The starting design is a 93-residue minibinder with one strand and four helices, set against an Fe2OG dioxygenase domain-containing protein from an unclassified Nitrospira. All structures and binding effects here are computed, not measured.

Starting design: SGVLVINLPFEQLEKVILFLLAGPDGVEKLLKESKDDDDDDDDDEEEEKKKLKAKLKVVQDIIKFLKAVNPDNTEGIERFERLEKEVEKMLEN

Target: MGPCERKLFLDIFYFCFFLELVESFPNIRQRHVNFNFYSYGAGDCLPTHDDTDEAYAANRDRPPPLRRLALATYVHSEWNTDWGGELIIYHARKDPRGNRVLDVAQCIAPEPGSLALFAVPRFHRVCRVDALAGEHKRLSIAGWFMTEHDA

Predicted starting complex, target first:
């Protein structure tokens, strides 16, 4: 074990993971500034997308920063399985006719205190929060680690 | 394999939030200002082994994730592989 006590080392383990992960991508821009709080109540969802910023790129004279990793972590105190709000991760493939088909790869409940991380681009969505949630909110911190293109 | 999901204890969630909002400098300040006292009941060897096994799984999932999304980072992967061996040694006593 290094200079850290075993307990302290295990307690800071998750922070060391994020540092190592971010350092795997050279030229990460603003490692911590593209994260925001989000609140989804009953009826709210996020339709399928892959996190590429094509609309931003089309409206700019310069290449935009590249989204490399998407992260979401859930900060609500409890979440019932009947309240929906699942993160669905897809695998994209082509059918025999050449059309894009999205197969469900993983369905991730927004478990309190859980964190999901995936490389961009990746097709995903947030399923609608069910009316059964009532006044409960699906609360998250989510965003991207990004690199800048030197142009 | 291209997706990593981690379940965090509540006290770790606060630290993750600080990292996401304040970055590495904020995390360093937090570690320096951490409490001296520990609220845990320290004692249950079986419970500690369960926590180590959970952390071992997280390390293994991180290695798989890095190999899937950034395989050229051999240095980063090797660091986590060394950590995996260290946690395995803690479990084998």
């Amino acid at each position: 074990m290094g200079p850290c006590e075993r307990k302290l080392f295990l307690d800071i383990f998750y922070f060391c993971f994020f540092l190592e992960l971010v350092e795997s991508f050279p030229n990460i821009r603003q490692r911590h500034v593209n994260f925001n709080f989000y609140s989804y109540g009953a009826g709210d969802c996020l339709p399928t997308h892959d996190d590429t910023d094509e609309a931003y790129a089309a409206n700019r004279d310069r290449p935009p920063p590249l989204r490399r990793l998407a992260l979401a972590t859930y900060v609500h105190s409890e979440w019932n399985t009947d309240w929906g709000g699942e993160l669905i991760i897809y695998h994209a493939r082509k059918d025999p006719r050449g059309n894009r088909v999205l197969d469900v790869a993983q369905c991730i409940a927004p478990e309190p205190g859980s964190l999901a991380l995936f490389a961009v681009p990746r097709f995903h969505r947030v399923c609608r929060v069910d009316a059964l949630a009532g006044e409960h909110k699906r609360l998250s911190i989510a965003g991207w680690f990004m690199t800048e293109h030197d142009a | 394999s291209g997706v990593l999901v981690i379940n965090l204890p509540f006290e770790q969630l606060e630290k993750v939030i600080l990292f996401l909002l304040a970055g590495p400098d904020g995390v360093e300040k937090l570690l320096k200002e951490s409490k001296d006292d520990d609220d845990d009941d320290d004692d249950d060897e079986e419970e500690e082994k369960k926590k180590l096994k959970a952390k071992l799984k997280v390390v293994q999932d991180i290695i798989k994730f890095l190999k899937a999304v950034n395989p050229d980072n051999t240095e980063g992967i090797e660091r986590f592989e060394r950590l995996e061996k260290e946690v395995e040694k803690m479990l084998e006593n």

The binder's strand forms backbone hydrogen bonds with target Gly113, Leu115 and Leu117. Its helices gather around a hydrophobic target helix bearing Phe13, Tyr14, Phe15, Phe17 and Phe18. Each trial alters the working design, meaning the best binder so far, and substitutions carry forward only if the trial comes out ahead.

What follows from methionine in place of Ile6 and glutamine in place of Lys55? In the strand, Ile6 touches target Phe17 and pairs with target Leu115. In helix 3, Lys55 hydrogen-bonds to the backbone of target Leu10.

Prediction: The pair comes out ahead and is kept. Both hydrogen bonds survive. Met6 loses target Phe17, while Gln55 adds packing against target Phe13 and Tyr14, which may suit an uncharged neighbor.

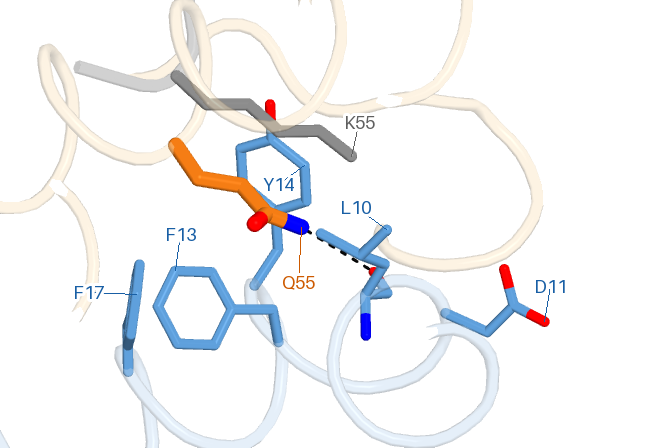
Glutamine (orange) in place of Lys55 (gray), with target Leu10, Phe13 and Tyr14 (blue). Dashes in these pictures mark polar contacts in a single prediction; the description keeps to bonds found in a majority of the models.

How does leucine fare in place of Lys15, which lies against target Phe15 from helix 1?

Prediction: It comes out about level. Leucine touches the same ring and finds no new partner.

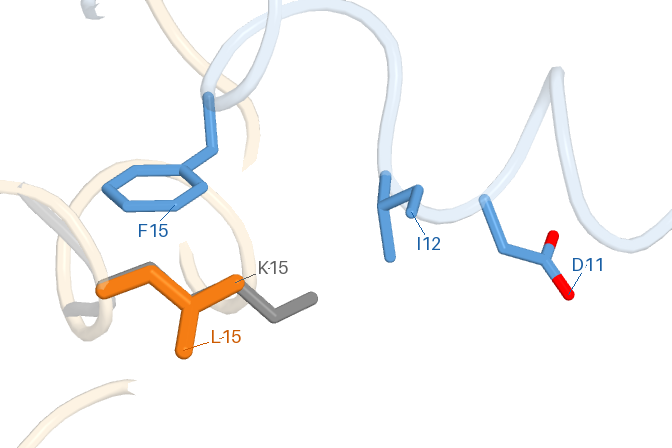
Leucine in place of Lys15, with target Ile12 and Phe15.

What about alanine in place of Asp38, a loop residue near the similarly charged target Asp11?

Prediction: Little changes. Alanine makes no lasting contact, and the repulsion it removes is probably minor.

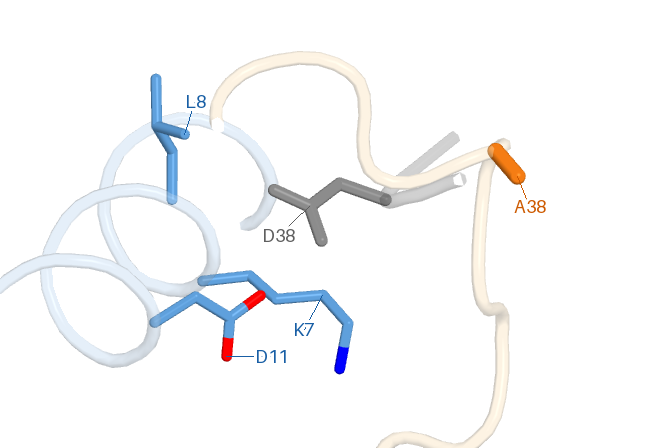
Alanine in place of Asp38, with target Lys7, Leu8 and Asp11.

Ala54 in helix 3 only grazes target Tyr14. What does phenylalanine do in its place?

Prediction: The design comes out behind. Its placement on the target is uncertain, so crowding by the larger ring is only a guess.

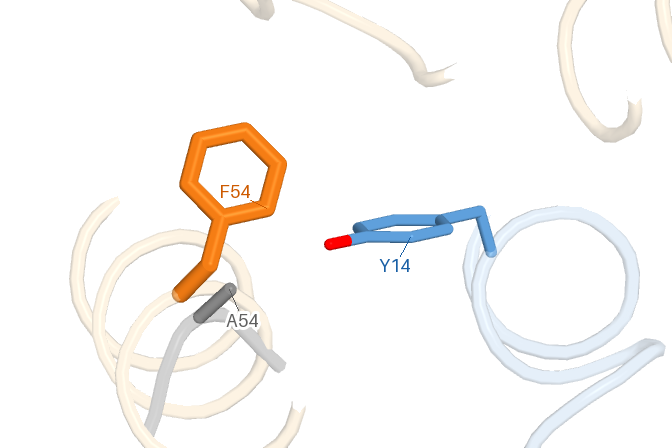
Phenylalanine in place of Ala54, with target Tyr14.

What happens with arginine in place of Leu13, glycine in place of Val27 and isoleucine in place of Lys35? Leu13 in helix 1 touches target Gly113. In helix 2, Val27 meets target Phe15 and Lys35 has no regular partner.

Prediction: Together they come out ahead and join the working design. Arg13 retains the contact, Gly27 nearly loses its own, and Ile35 reaches target Leu8. That hydrophobic contact may help, as may a new backbone bond between binder Gly2 and target Ala119.

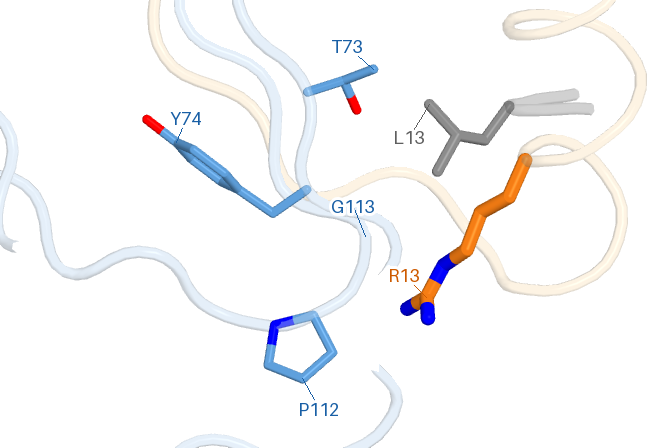
Arginine in place of Leu13, with target Thr73 and Gly113.

How about phenylalanine in place of both Ile35 and Lys51, with serine in place of Asp43? Ile35 touches target Leu8, Lys51 in helix 3 brushes target Leu10, and the loop's Asp43 is unengaged.

Prediction: This trial is roughly a tie. Phe35 adds target Ile12, Phe51 meets target Arg6, Phe9 and Leu10, and Ser43 stays free. More contact need not mean better predicted binding.

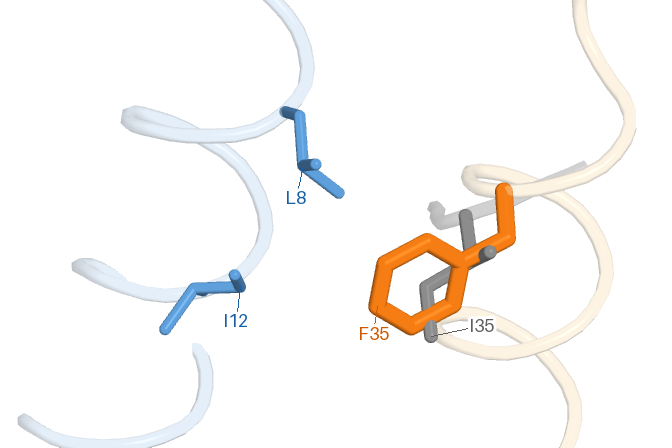
Phenylalanine in place of Ile35, with target Leu8 and Ile12.

What comes of isoleucine in place of Val5, leucine in place of Arg13 and alanine in place of Ser34? The strand's Val5 touches target Ile108, Arg13 meets target Gly113, and Ser34 in helix 2 skims target Asp11 and Ile12.

Prediction: The set comes out behind. Ile5 adds target Ala116, Leu13 adds target Thr73, and Ala34 remains peripheral. The cost may lie elsewhere, since binder Ile62 and Val69 lose packing.

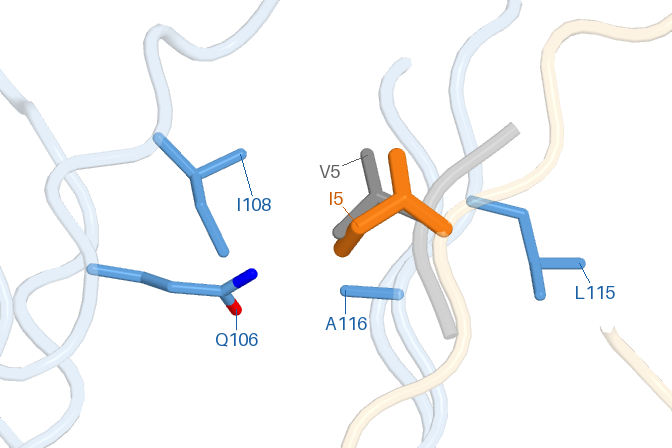
Isoleucine in place of Val5, with target Ile108 and Ala116.

What if histidine stands in place of both Arg13 and Gln55, and aspartate in place of Glu48? Arg13 touches target Gly113, Gln55 meets target Leu10 and Phe13, and Glu48 in helix 3 grazes target Arg6 and Leu10.

Prediction: The result is about even. His13 hydrogen-bonds to target Thr73 and Asp48 packs more closely, but His55 lacks the bond to target Leu10, so gains and losses may cancel.

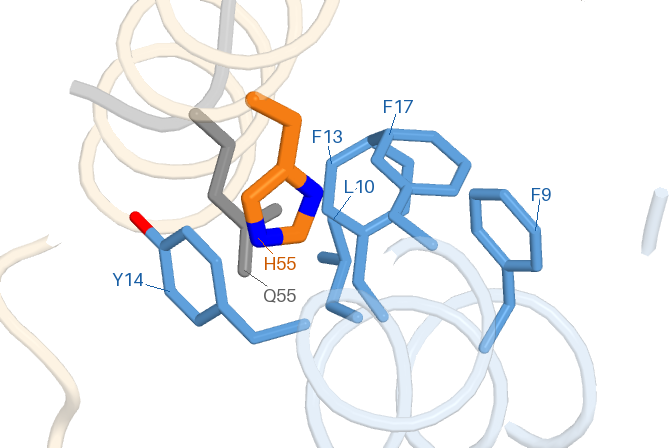
Histidine in place of Gln55, with target Leu10, Phe13 and Tyr14.

Ile62 in helix 3 rests against target Phe13 and Phe17. How does valine do in its place?

Prediction: It comes out level. The shorter side chain keeps only target Phe17, which apparently suffices.

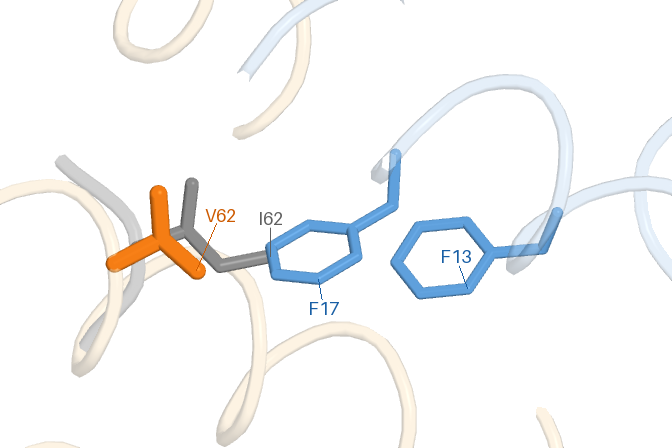
Valine in place of Ile62, with target Phe13 and Phe17.

And methionine in place of Leu30, which touches target Phe15 from helix 2?

Prediction: Neither design leads. Methionine loses the contact, suggesting that it contributes little.

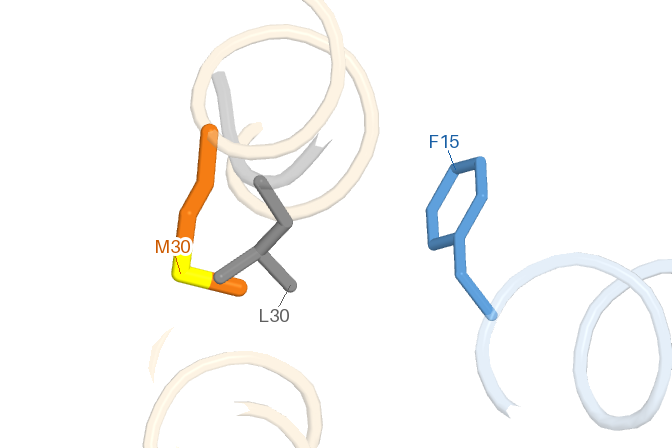
Methionine in place of Leu30, with target Phe15.

In helix 4, what follows from alanine in place of Arg79, leucine in place of Phe80 and phenylalanine in place of Met90? Arg79 forms a salt bridge with target Glu20, Phe80 touches target Phe17 and Glu20, and Met90 meets target Met1 and Arg6.

Prediction: These come out behind. Ala79 loses the bridge, Leu80 shifts to target Phe13, Cys16 and Phe17, and Phe90 keeps only target Arg6. Leaving the glutamate unpaired is one plausible cause.

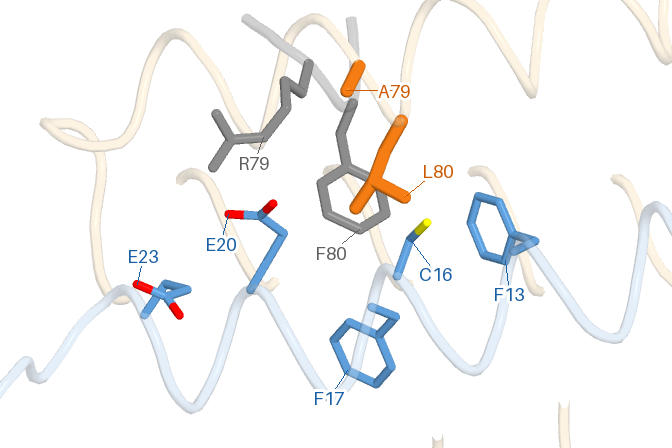
Leucine in place of Phe80 and alanine in place of Arg79, with target Phe17 and Glu20.

What about tyrosine in place of Val16 and alanine in place of Val69? Val16 in helix 1 sits against target Phe18, and Val69 in helix 3 against target Leu69.

Prediction: The pair comes out far behind, with no reliable bound arrangement. Tyrosine may overfill a tight hydrophobic site, alanine may remove needed packing, or both.

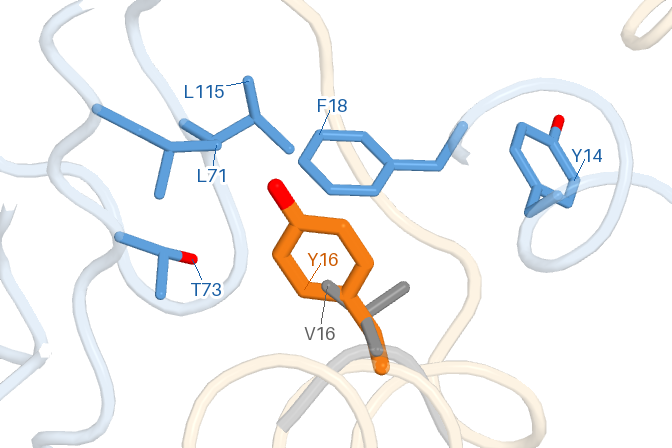
Tyrosine in place of Val16, with target Tyr14, Phe18 and Leu71.

How does the binder respond to tyrosine in place of Phe19, alanine in place of Gly26, and lysine in place of both Asp41 and Glu48? Phe19 in helix 1 contacts target Phe15, Phe18, Leu19 and Arg31, while Gly26 in helix 2 is free. The loop's Asp41 touches target Lys7, and Glu48 brushes target Arg6 and Leu10.

Prediction: It stays about level. Tyr19 trades target Arg31 for Phe145 and keeps the rest, suggesting that either ring fits. The other three make no lasting contact.

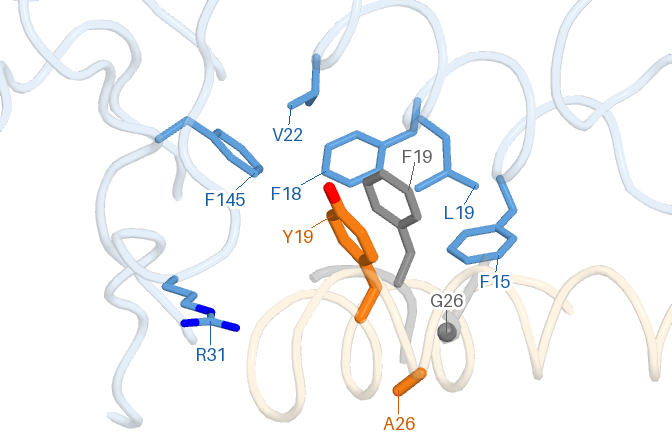
Tyrosine in place of Phe19 and alanine in place of Gly26, with target Phe15, Phe18 and Phe145.

What results from isoleucine in place of Val5, aspartate in place of Asn70 and lysine in place of Leu83? Val5 touches target Ile108, the loop's Asn70 hydrogen-bonds to the backbone of target Ser24, and Leu83 in helix 4 meets target Phe9 and Phe13.

Prediction: This combination comes out ahead and is carried forward. Ile5 adds target Ala116, Asp70 moves to target Phe25, and Lys83 lies along target Phe17 while forming a salt bridge with target Glu20. Lysine's greasy stem and charged tip plausibly suit that spot, though its share is not isolated.

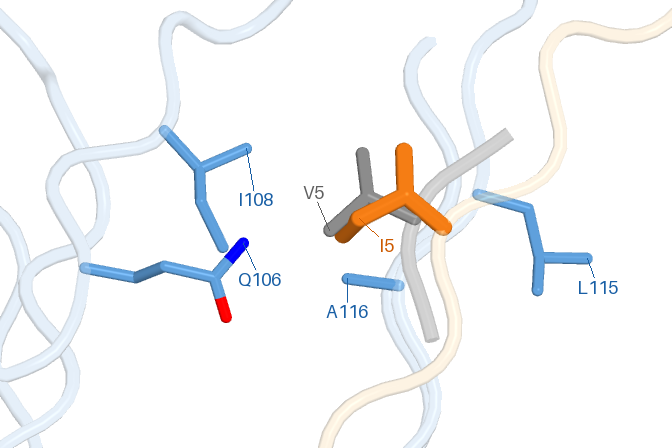
Isoleucine in place of Val5, with target Ile108 and Ala116.

On this working design, what does leucine do in place of Lys15, which still touches target Phe15?

Prediction: It comes out ahead and stays. Leucine now reaches target Ile12 as well as Phe15, which may explain why a previously neutral substitution helps.

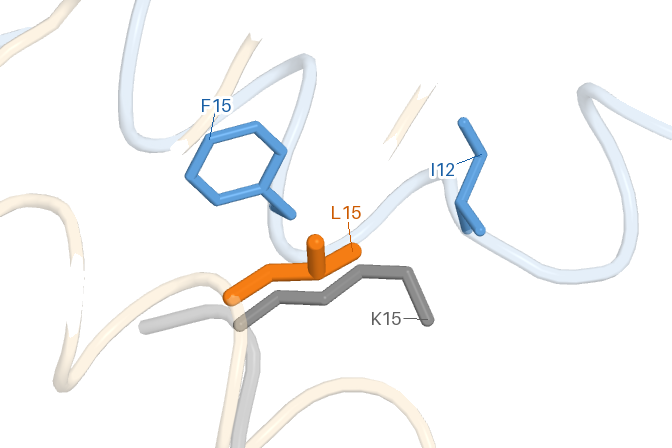
Leucine in place of Lys15, with target Ile12 and Phe15.

What of leucine in place of both Arg13 and Val58, tyrosine in place of Phe19 and alanine in place of Ser34? Arg13 touches target Gly113, and Val58 in helix 3 meets target Tyr14 and Phe17. Phe19 contacts target Phe15, Phe18, Leu19 and Phe145, while Ser34 grazes target Leu8.

Prediction: The group comes out ahead and is adopted. Leu13 adds target Thr73, Leu58 adds target Phe13, Tyr19 loses target Phe15, and Ala34 remains peripheral. Fuller packing by the leucines may contribute.

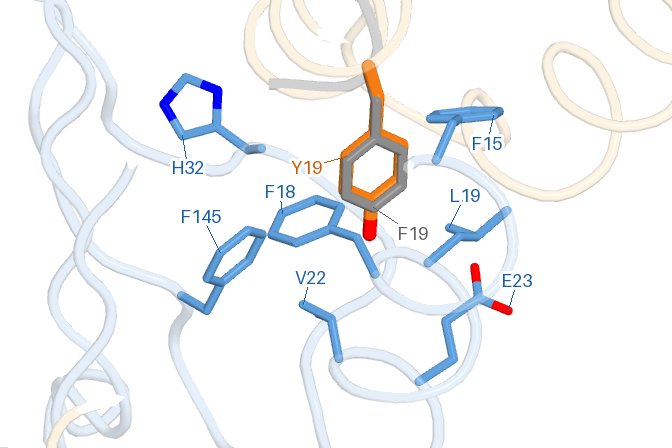
Tyrosine in place of Phe19, with target Phe18, Leu19 and Phe145.

What happens with proline in place of Leu8, asparagine in place of Gln12, and alanine in place of both Asp38 and Met90? The strand's Leu8 touches target Tyr14 and pairs with target Gly113. Gln12 in helix 1 hydrogen-bonds to the target backbone from Phe13 to Phe15. Asp38 adjoins target Asp11, and Met90 skims target Arg6.

Prediction: The two designs come out about even. Proline, lacking an amide hydrogen, loses the strand bond, and the alanines make little contact. Asn12 bonds to the backbone of target Asp11, Tyr14 and Phe15, perhaps preserving glutamine's role.

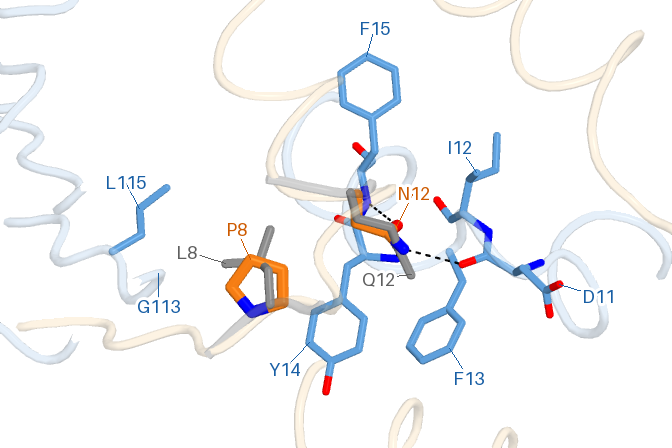
Asparagine in place of Gln12 and proline in place of Leu8, with target Tyr14, Phe15 and Gly113.

The best design overall is the working design that gained Leu58, and it comes out far ahead of the start in the prediction: SGVLIMNLPFEQLELVILYLLAGPDGGEKLLKEAIDDDDDDDDDEEEEKKKLKAQLKLVQDIIKFLKAVDPDNTEGIERFERKEKEVEKMLEN

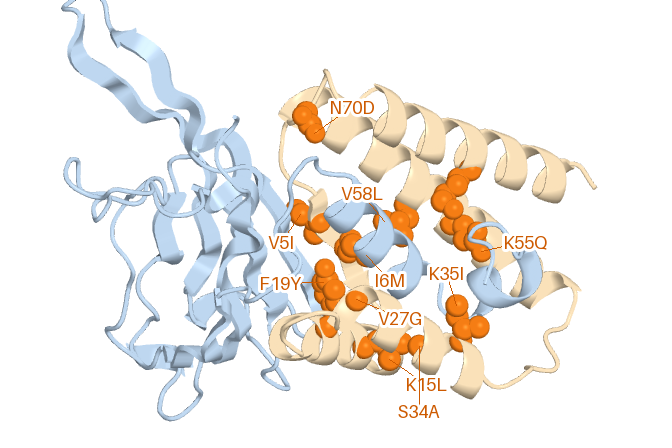
The final complex, with the target pale blue, the binder pale orange and side chains that differ from the start as orange spheres.

For this target, the predictions favor a strand that pairs with target Gly113, Leu115 and Leu117 through binder positions 8, 6 and 4, together with hydrophobic cover for the target's aromatic helix. Binder helix 1 supplies Leu15, a compact Val16, an aromatic ring at 19 and Leu20, with an amide at 12 to bond to the target backbone. Helix 3 supplies Gln55, Phe65 and aliphatic side chains at 58, 62 and 69. A positive charge from helix 4 near target Glu20 also appears favorable, although it was only varied alongside other substitutions.

The predictions disfavor phenylalanine at binder position 54, tyrosine at 16 combined with alanine at 69, and the helix 4 changes that leave target Glu20 unpaired. Extra contacts at the rim offer no sure gain, and a substitution that does nothing in one design can come out ahead in another.